Mutating an antibody against a maleylpyruvate isomerase N-terminal domain

An aspartate on the face of a helix marks this site, with serine, glycine and leucine nearby and a cluster of charged residues farther along the chain. The target is a maleylpyruvate isomerase N-terminal domain-containing protein from Actinomycetes, and the binder is an antibody Fv. All structures and binding outcomes here are computational estimates, and none has been measured.

Target sequence: MMIFGPAIDTRPLFPRERRALLDLLGSLDPRDWARPTVCPGWNVHDVVGHVLNDYLRRLSGSRDGHGGAIFVGDETLPAYLARTNEEFVRAIRQCSPQVMIELLAHLGPKLDAL

Starting antibody: VH: DVQLQESGPSLVKPSQTLSLTCSVTGDSITTSFWSWIRKFPGNRLEYMGFVSLSGSTEYNPSLKSRISITRDTSKNQYYLDLNSVTTEDTATYYCANLRRFYWGQGTLVTVSA VL: DIVLTQSPATLSVTPGNSVSLSCRASQSVSHKLHWYQQKSHESPRLLIKYADYLDSGIPSRFSGSGSGTDFTLSINSVETEDFGMYFCQQDYGLLATFGGGTKLEIK

Co-folded model of the target and the binder:
Amino acid sequence: MMIFGPAIDTRPLFPRERRALLDLLGSLDPRDWARPTVCPGWNVHDVVGHVLNDYLRRLSGSRDGHGGAIFVGDETLPAYLARTNEEFVRAIRQCSPQVMIELLAHLGPKLDAL
Amino acid sequence: DVQLQESGPSLVKPSQTLSLTCSVTGDSITTSFWSWIRKFPGNRLEYMGFVSLSGSTEYNPSLKSRISITRDTSKNQYYLDLNSVTTEDTATYYCANLRRFYWGQGTLVTVSA
Amino acid sequence: DIVLTQSPATLSVTPGNSVSLSCRASQSVSHKLHWYQQKSHESPRLLIKYADYLDSGIPSRFSGSGSGTDFTLSINSVETEDFGMYFCQQDYGLLATFGGGTKLEIK
């Protein structure tokens, strides 16, 4: 199974950069989370959800060896990634910013151990 | 429900260090920003500083190097140390989370000989 | 740091009348301005968050408006329980700051 990162950097964050990210996210108010980003169709909440998806994919795939979502039809790798990224982002919209921050903080050290 | 409770001495002598504890229940201190604020006689509020969810700190420049805010995540507590106090440090001290709008009940600390 | 200037310092009002309290910031704080009420020997009570969002459980006679540098807390038909101190607080800067307060007292 090939793992391909999105346009956003998929490399693991160093612990120092993660601490700065968490402090930034913890400082955002409700209006900040709803602001559009350079990623069309994704606000700040969506981009953070996508970062969380990267954490989950790296732990689940690289550490645990779990196969990801299957390709559908004759889907290309770029189409597969676009579809699965969008699916996760839409699904995680039900999570509050607080829960996403907690998950990033919890999972981040596990990524460092890879 | 999140609750914050200040504890520590109510009387401190000039030149000593004022040390207070904030005990937090109902939320983890690793998930948000945690602050100390004081209210002087005459009803002026002064923001003193914070410890962040990552453990980073920032302090009011007027308190310069006299202030230290620390935390113990295993006890879910954070602390205020204010060095070299004078009678001008007499105030009611609050711990607070200003992002989620939680306040402790406040503790009056008097600095006098 | 960001200075918040509240006016007037004291506001005397007869219950039933409406009042407005002003908070002016030394630089833009966007909408990151909150209003608190504080009565003697109590902790601050949040009234309005993010300039104009009424906090849960606060009577609808309270409202907030403004953005940037000029903010107003309005109390429509003041009740006797409303007397006390009112503070604005910003969280736009790295460190929060508070206004000097407005005392609302019975005329």

HC and LC mark residues of the antibody's heavy and light chains, numbered sequentially along each chain rather than by an antibody convention. Residues without either label belong to the target.

The aspartate is Asp23. In the starting model, HC Ser52 and HC Ser54 hydrogen-bond to it, while HC Leu53 and HC Phe33 lie against its helix. HC Arg99 meets Ser27, and HC Thr31 reaches Gln98 and Glu102. The light chain covers the stretch from Asp29 to Asp32. Each mutant is made from, and compared with, the best design so far, called the reference.

1. What happens with asparagine in place of HC Ser52? Computed binding goes down sharply. In the reference, this serine in CDR-H2 hydrogen-bonds to Asp23. Asparagine can also donate a hydrogen bond, but its amide is bulkier and sits farther from the backbone, so it may not fit the same space. The mutant cannot be placed on the target with confidence, which leaves that explanation an inference. The serine stays.

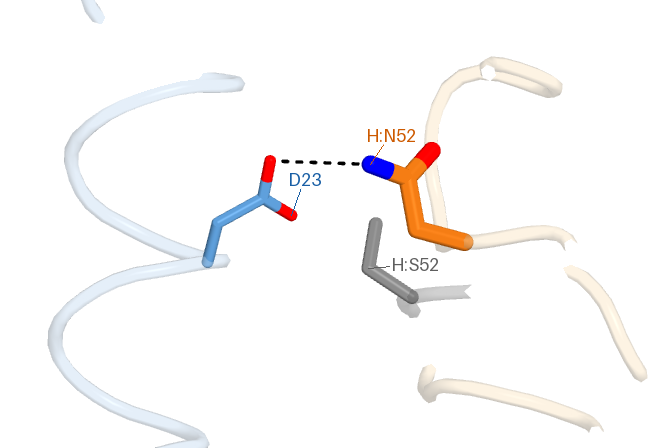
Asparagine in place of HC Ser52 near Asp23, with the old side chain gray, the new one orange and the target's residues blue. Each close-up shows one of several predicted models, with close polar atoms joined by dashes; some don't hold up in repeat predictions, and the text doesn't count them.

2. How does threonine in place of HC Ser54 fare? It is predicted to strengthen binding. The serine, also in CDR-H2, touches Arg19 and hydrogen-bonds to Asp23 through both its side chain and its backbone. Threonine gives up the backbone bond but keeps the side-chain one, and it rests against Leu22 and Asp23 as well as Arg19. Its extra methyl group probably improves the fit to the helix while the hydroxyl still serves the carboxylate. Elsewhere, HC Arg100 gains a hydrogen bond to Gln98, and HC Asp27 is no longer close to the like charge of Glu102. This mutant becomes the reference.

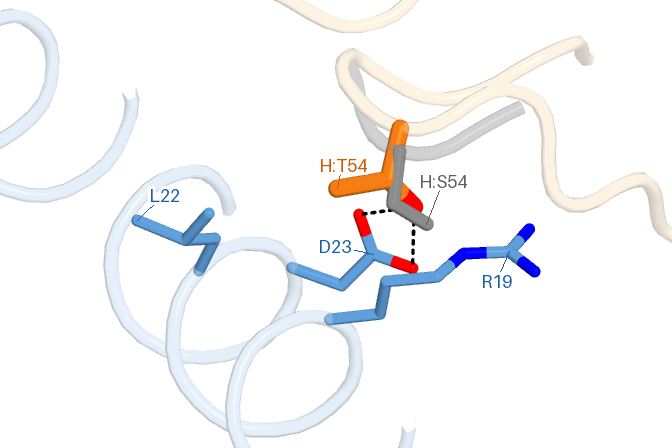
Threonine in place of HC Ser54, shown with Arg19, Leu22 and Asp23.

3. What about phenylalanine in place of HC Thr54? The calculation strongly disfavors it. Phenylalanine has no hydroxyl to offer Asp23, and its ring is probably too large for the spot that threonine occupies beside Arg19 and Leu22. No reliable arrangement of the complex emerges, so crowding cannot be separated from the missing hydrogen bond. Threonine is retained.

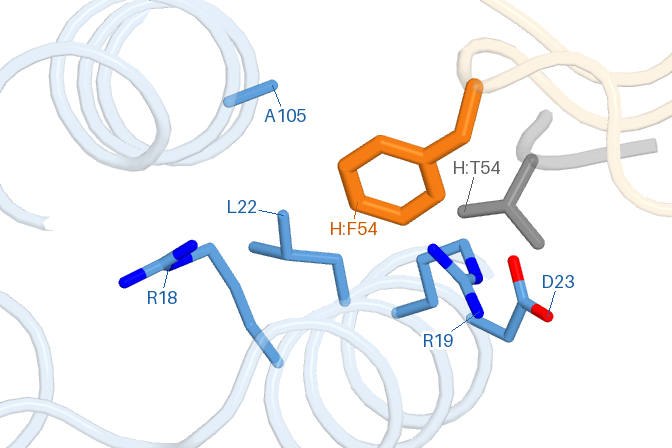
Phenylalanine in place of HC Thr54, with Arg18, Arg19, Leu22, Asp23 and Ala105 drawn.

4. Does arginine in place of HC Gly55 make a difference? Computed binding is about the same. Neither the glycine nor the arginine keeps up a contact with the target, although the position directly follows HC Thr54 in CDR-H2. The long side chain presumably finds room in solvent. The backbone of HC Thr31 loses its hydrogen bond to Gln98, at no evident cost. The reference keeps its glycine.

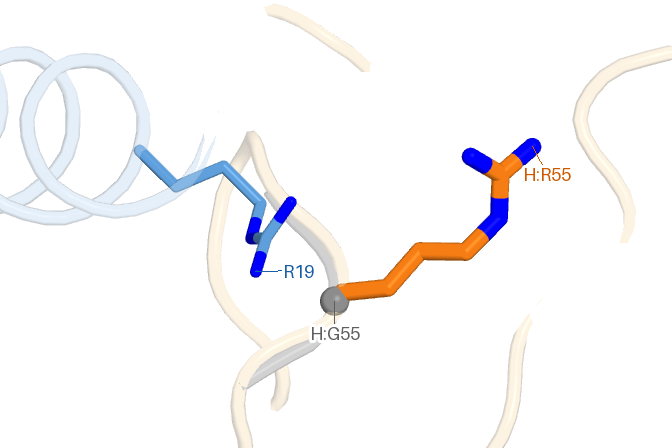
Arginine in place of HC Gly55, shown with Arg19.

5. What is the effect of glycine in place of HC Thr54? The mutant is a far poorer predicted binder, and its position on the target is uncertain. Glycine removes the side chain that bonds to Asp23 and fits against Arg19 and Leu22, and it may also loosen the loop. Taken together, the variants suggest that this position needs a small hydroxyl-bearing side chain, which serine and threonine supply and phenylalanine and glycine do not. The reference is unchanged.

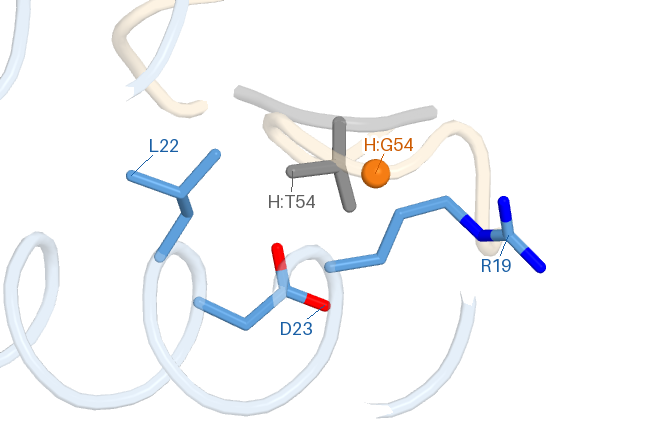
Glycine in place of HC Thr54, alongside Arg19, Leu22 and Asp23.

6. What does alanine in place of HC Arg100 do? Predicted affinity hardly moves. This CDR-H3 arginine hydrogen-bonds to Gln98, whereas alanine makes no lasting contact. The mutant also loses the bond from the HC Thr31 backbone to Gln98 and the contact between LC Tyr50 and Pro30. The bonds to Gln98 therefore seem to add little, perhaps because water can satisfy these polar groups about as well. With nothing gained, arginine remains.

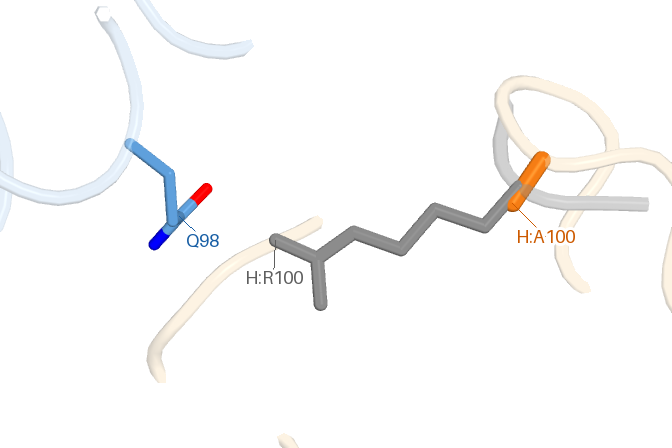
Alanine in place of HC Arg100, shown with Gln98.

7. How does the antibody respond to glutamine in place of LC Asp91? The mutation is expected to enhance affinity. Neither residue at this CDR-L3 position makes a persistent contact with the target, and the only change at the interface is the loss of the HC Thr31 backbone bond to Gln98. The contacts do not explain the gain. Removing a negative charge might ease longer-range repulsion from the target's aspartates or help neighboring loops settle, but both ideas are conjecture. Glutamine is carried forward in the new reference.

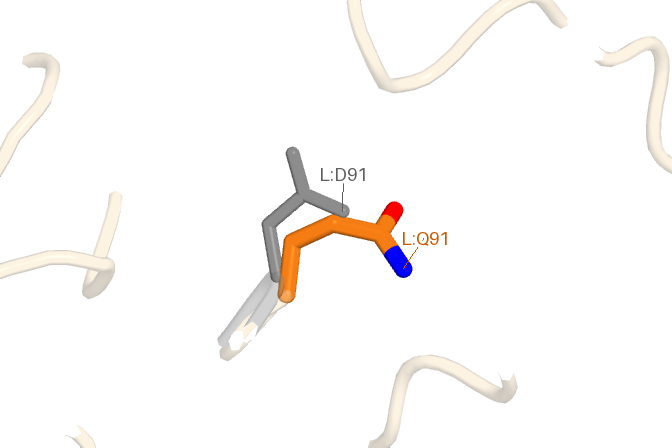
Glutamine in place of LC Asp91, with no target residue near enough to be drawn.

8. What does asparagine in place of HC Ser52 do in the present reference? It is again predicted to weaken binding greatly. Serine still hydrogen-bonds to Asp23, and with asparagine the complex again has no trustworthy model. The same result with HC Thr54 and LC Gln91 present supports the idea of a local constraint, probably too little room for the amide beside Asp23. Serine is kept.

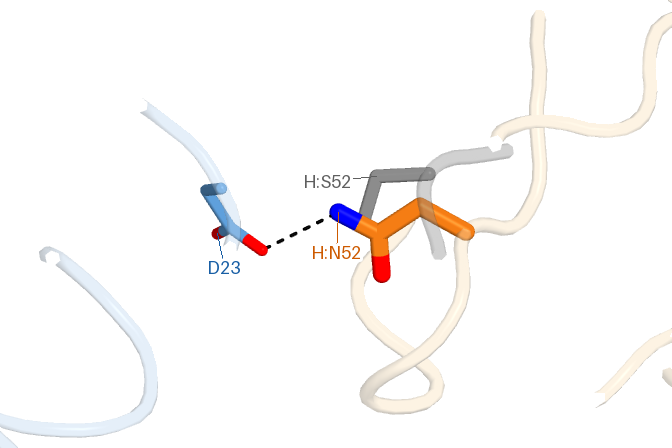
Asparagine in place of HC Ser52 in the updated antibody, shown with Asp23.

9. What comes of leucine in place of HC Phe33? Computed binding falls steeply. The phenylalanine, in CDR-H1, lies across Asp23, Gly26 and Ser27, while leucine reaches only Gly26. Because glycine has no side chain, it leaves a flat stretch of helix that a ring can cover closely. Leucine is also hydrophobic, but its shorter, branched shape appears unable to span that surface. The reference holds on to phenylalanine.

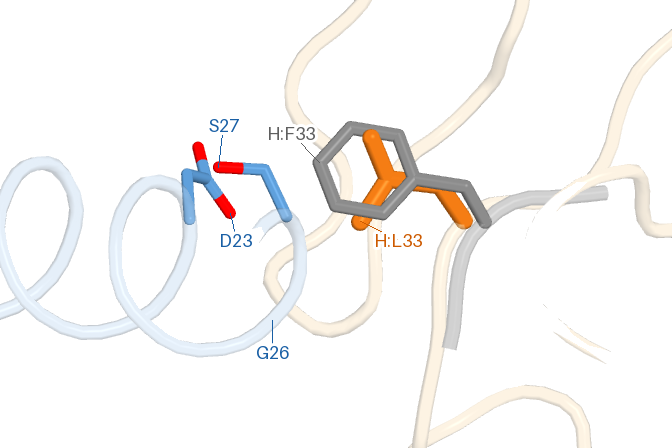
Leucine in place of HC Phe33, with Asp23, Gly26 and Ser27.

10. How does glutamate in place of LC Ser30 turn out? This mutant is a better predicted binder. The serine in CDR-L1 has no regular partner on the target, but the longer glutamate forms a salt bridge with Arg35, in a target loop. It also comes close to the like charge of Asp32, and LC Lys32 now lies near the like charge of Arg35. The new salt bridge apparently outweighs those repulsions, perhaps because each of the charges also has an opposite one nearby. The mutant takes over as the reference.

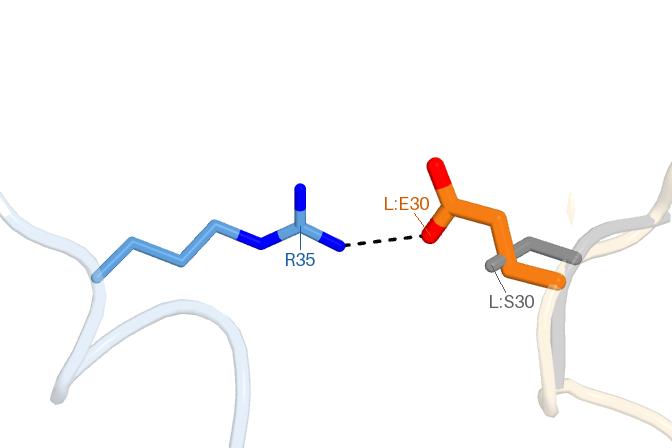
Glutamate in place of LC Ser30, shown with Arg35.

11. What happens with methionine in place of HC Phe33? It is heavily disfavored by the calculation. Methionine touches Ser27 but loses the ring's contacts with Asp23 and Gly26. It is longer than leucine, yet thin and flexible, which suggests that reach and hydrophobicity cannot substitute for a broad, rigid face. The HC Thr31 backbone bond to Gln98 returns without making up the loss. Phenylalanine stays.

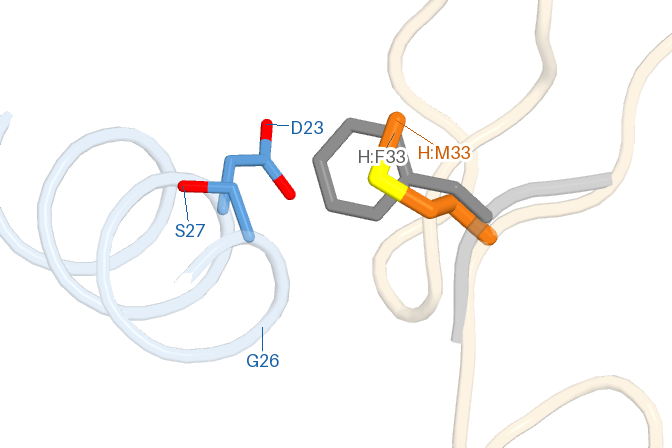
Methionine in place of HC Phe33, beside Asp23, Gly26 and Ser27.

12. And arginine in place of HC Phe33? Affinity is expected to be much reduced. Arginine only grazes Asp23 and Ser27, and the contact with Gly26 disappears. Although it could in principle pair with Asp23, no salt bridge forms in the model. The HC Thr31 backbone bond to Gln98 reappears here too. All three replacements cover less of the helix than the ring does, the likeliest common cause of their results. The mutation is set aside.

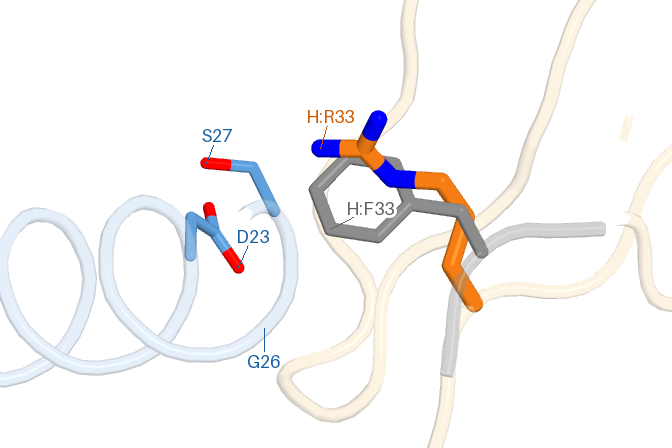
Arginine in place of HC Phe33, drawn with Asp23, Gly26 and Ser27.

13. What follows from lysine in place of HC Arg99? It is predicted to weaken binding. The arginine in CDR-H3 rests against Ser27 and hydrogen-bonds to its backbone, near the end of the helix. Lysine does both as well, and the HC Thr31 backbone regains its bond to Gln98, so the contacts alone do not account for the decline. Arginine's flat guanidinium group may offer a better fit or bonding geometry than lysine's compact amino group. Arginine is retained.

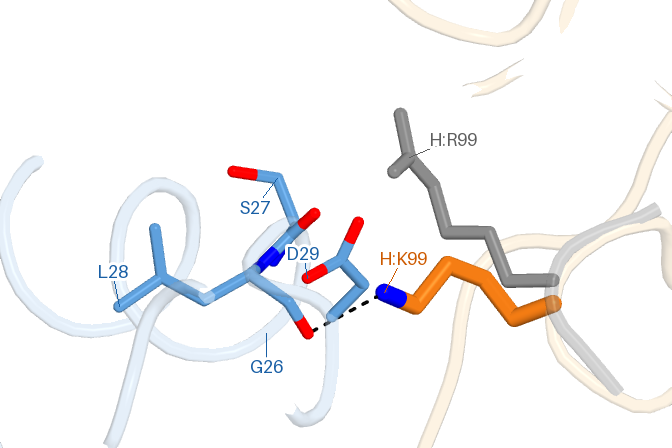
Lysine in place of HC Arg99, with Gly26, Ser27, Leu28 and Asp29.

14. How does tyrosine in place of HC Arg99 compare? Computed binding goes down. Tyrosine still lies against Ser27 but makes no hydrogen bond to its backbone, and LC Lys32 is no longer close to Arg35. The missing bond may contribute, though lysine keeps it and also falls short. A reading that fits both mutants is that this position suits arginine's combination of a flat group, positive charge and hydrogen-bond donors. The reference stands.

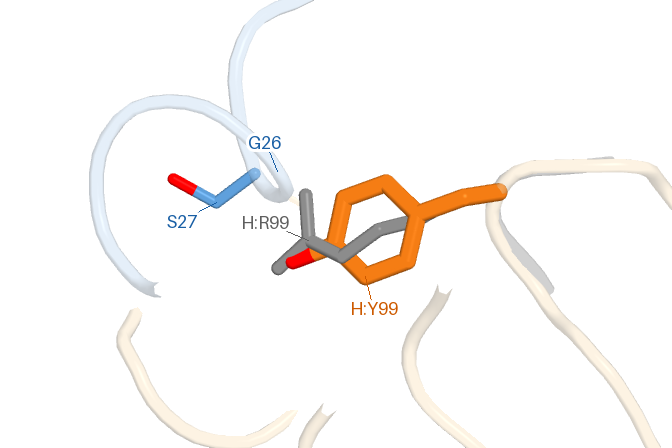
Tyrosine in place of HC Arg99, shown with Gly26 and Ser27.

15. What is the result of tryptophan in place of LC Tyr53? The calculation has no clear preference. The tyrosine in CDR-L2 makes no consistent contact, and the larger tryptophan just brushes Pro30. Elsewhere, the HC Thr54 backbone gains a hydrogen bond to Asp23, and LC Lys32 settles against Asp29, without a net predicted benefit. The ring probably sits too far toward the edge of the interface to bury much surface. Tyrosine remains.

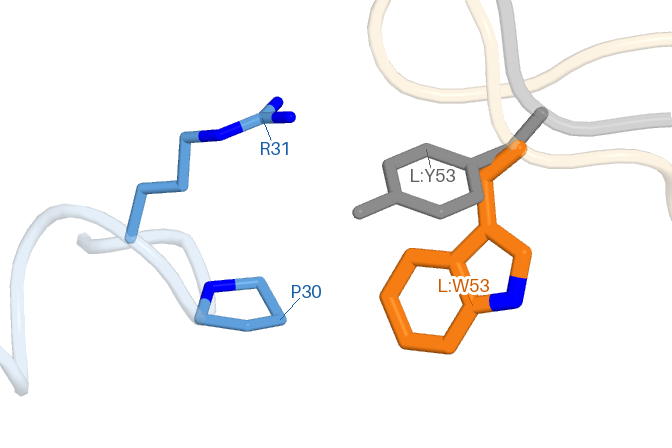
Tryptophan in place of LC Tyr53, with Pro30 and Arg31.

The best design overall is the mutant from paragraph 10, which combines threonine in place of HC Ser54, glutamine in place of LC Asp91 and glutamate in place of LC Ser30. It is a far better predicted binder than the starting antibody, and its interface is modelled with confidence.

Final antibody: VH: DVQLQESGPSLVKPSQTLSLTCSVTGDSITTSFWSWIRKFPGNRLEYMGFVSLTGSTEYNPSLKSRISITRDTSKNQYYLDLNSVTTEDTATYYCANLRRFYWGQGTLVTVSA VL: DIVLTQSPATLSVTPGNSVSLSCRASQSVEHKLHWYQQKSHESPRLLIKYADYLDSGIPSRFSGSGSGTDFTLSINSVETEDFGMYFCQQQYGLLATFGGGTKLEIK

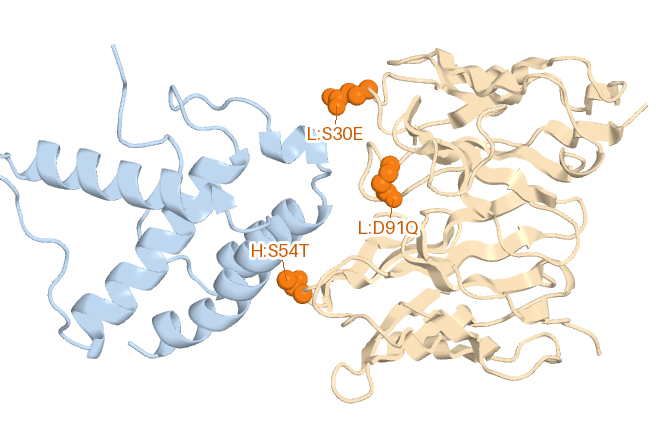
The whole final complex, with the target pale blue, the antibody pale orange and the side chains that differ from the start as orange spheres.

The predictions favor a binder that fits closely along the helix from Arg19 to Ser27. Around Asp23 they call for small hydroxyl side chains: serine at HC 52 and, best of those tried, threonine at HC 54. HC Leu53 and a hydrogen bond from HC Ser56 complete this patch in the final model, though neither residue was varied. The surface around Gly26 is best covered by the phenylalanine ring at HC 33, and Ser27 is best met by arginine at HC 99.

On the light chain, the predictions favor glutamate at LC 30, opposite Arg35, and glutamine over aspartate at LC 91, for reasons that remain unclear. The salt bridges from LC Lys32 to Asp29 and Asp32 persist but were not tested by mutation. The substitutions tried at HC 55, HC 100 and LC 53 make little computed difference. The changes to avoid, by these predictions, are an amide at HC 52, a bulky ring or no side chain at HC 54, a non-aromatic replacement for HC Phe33 and, less severely, lysine or tyrosine at HC 99.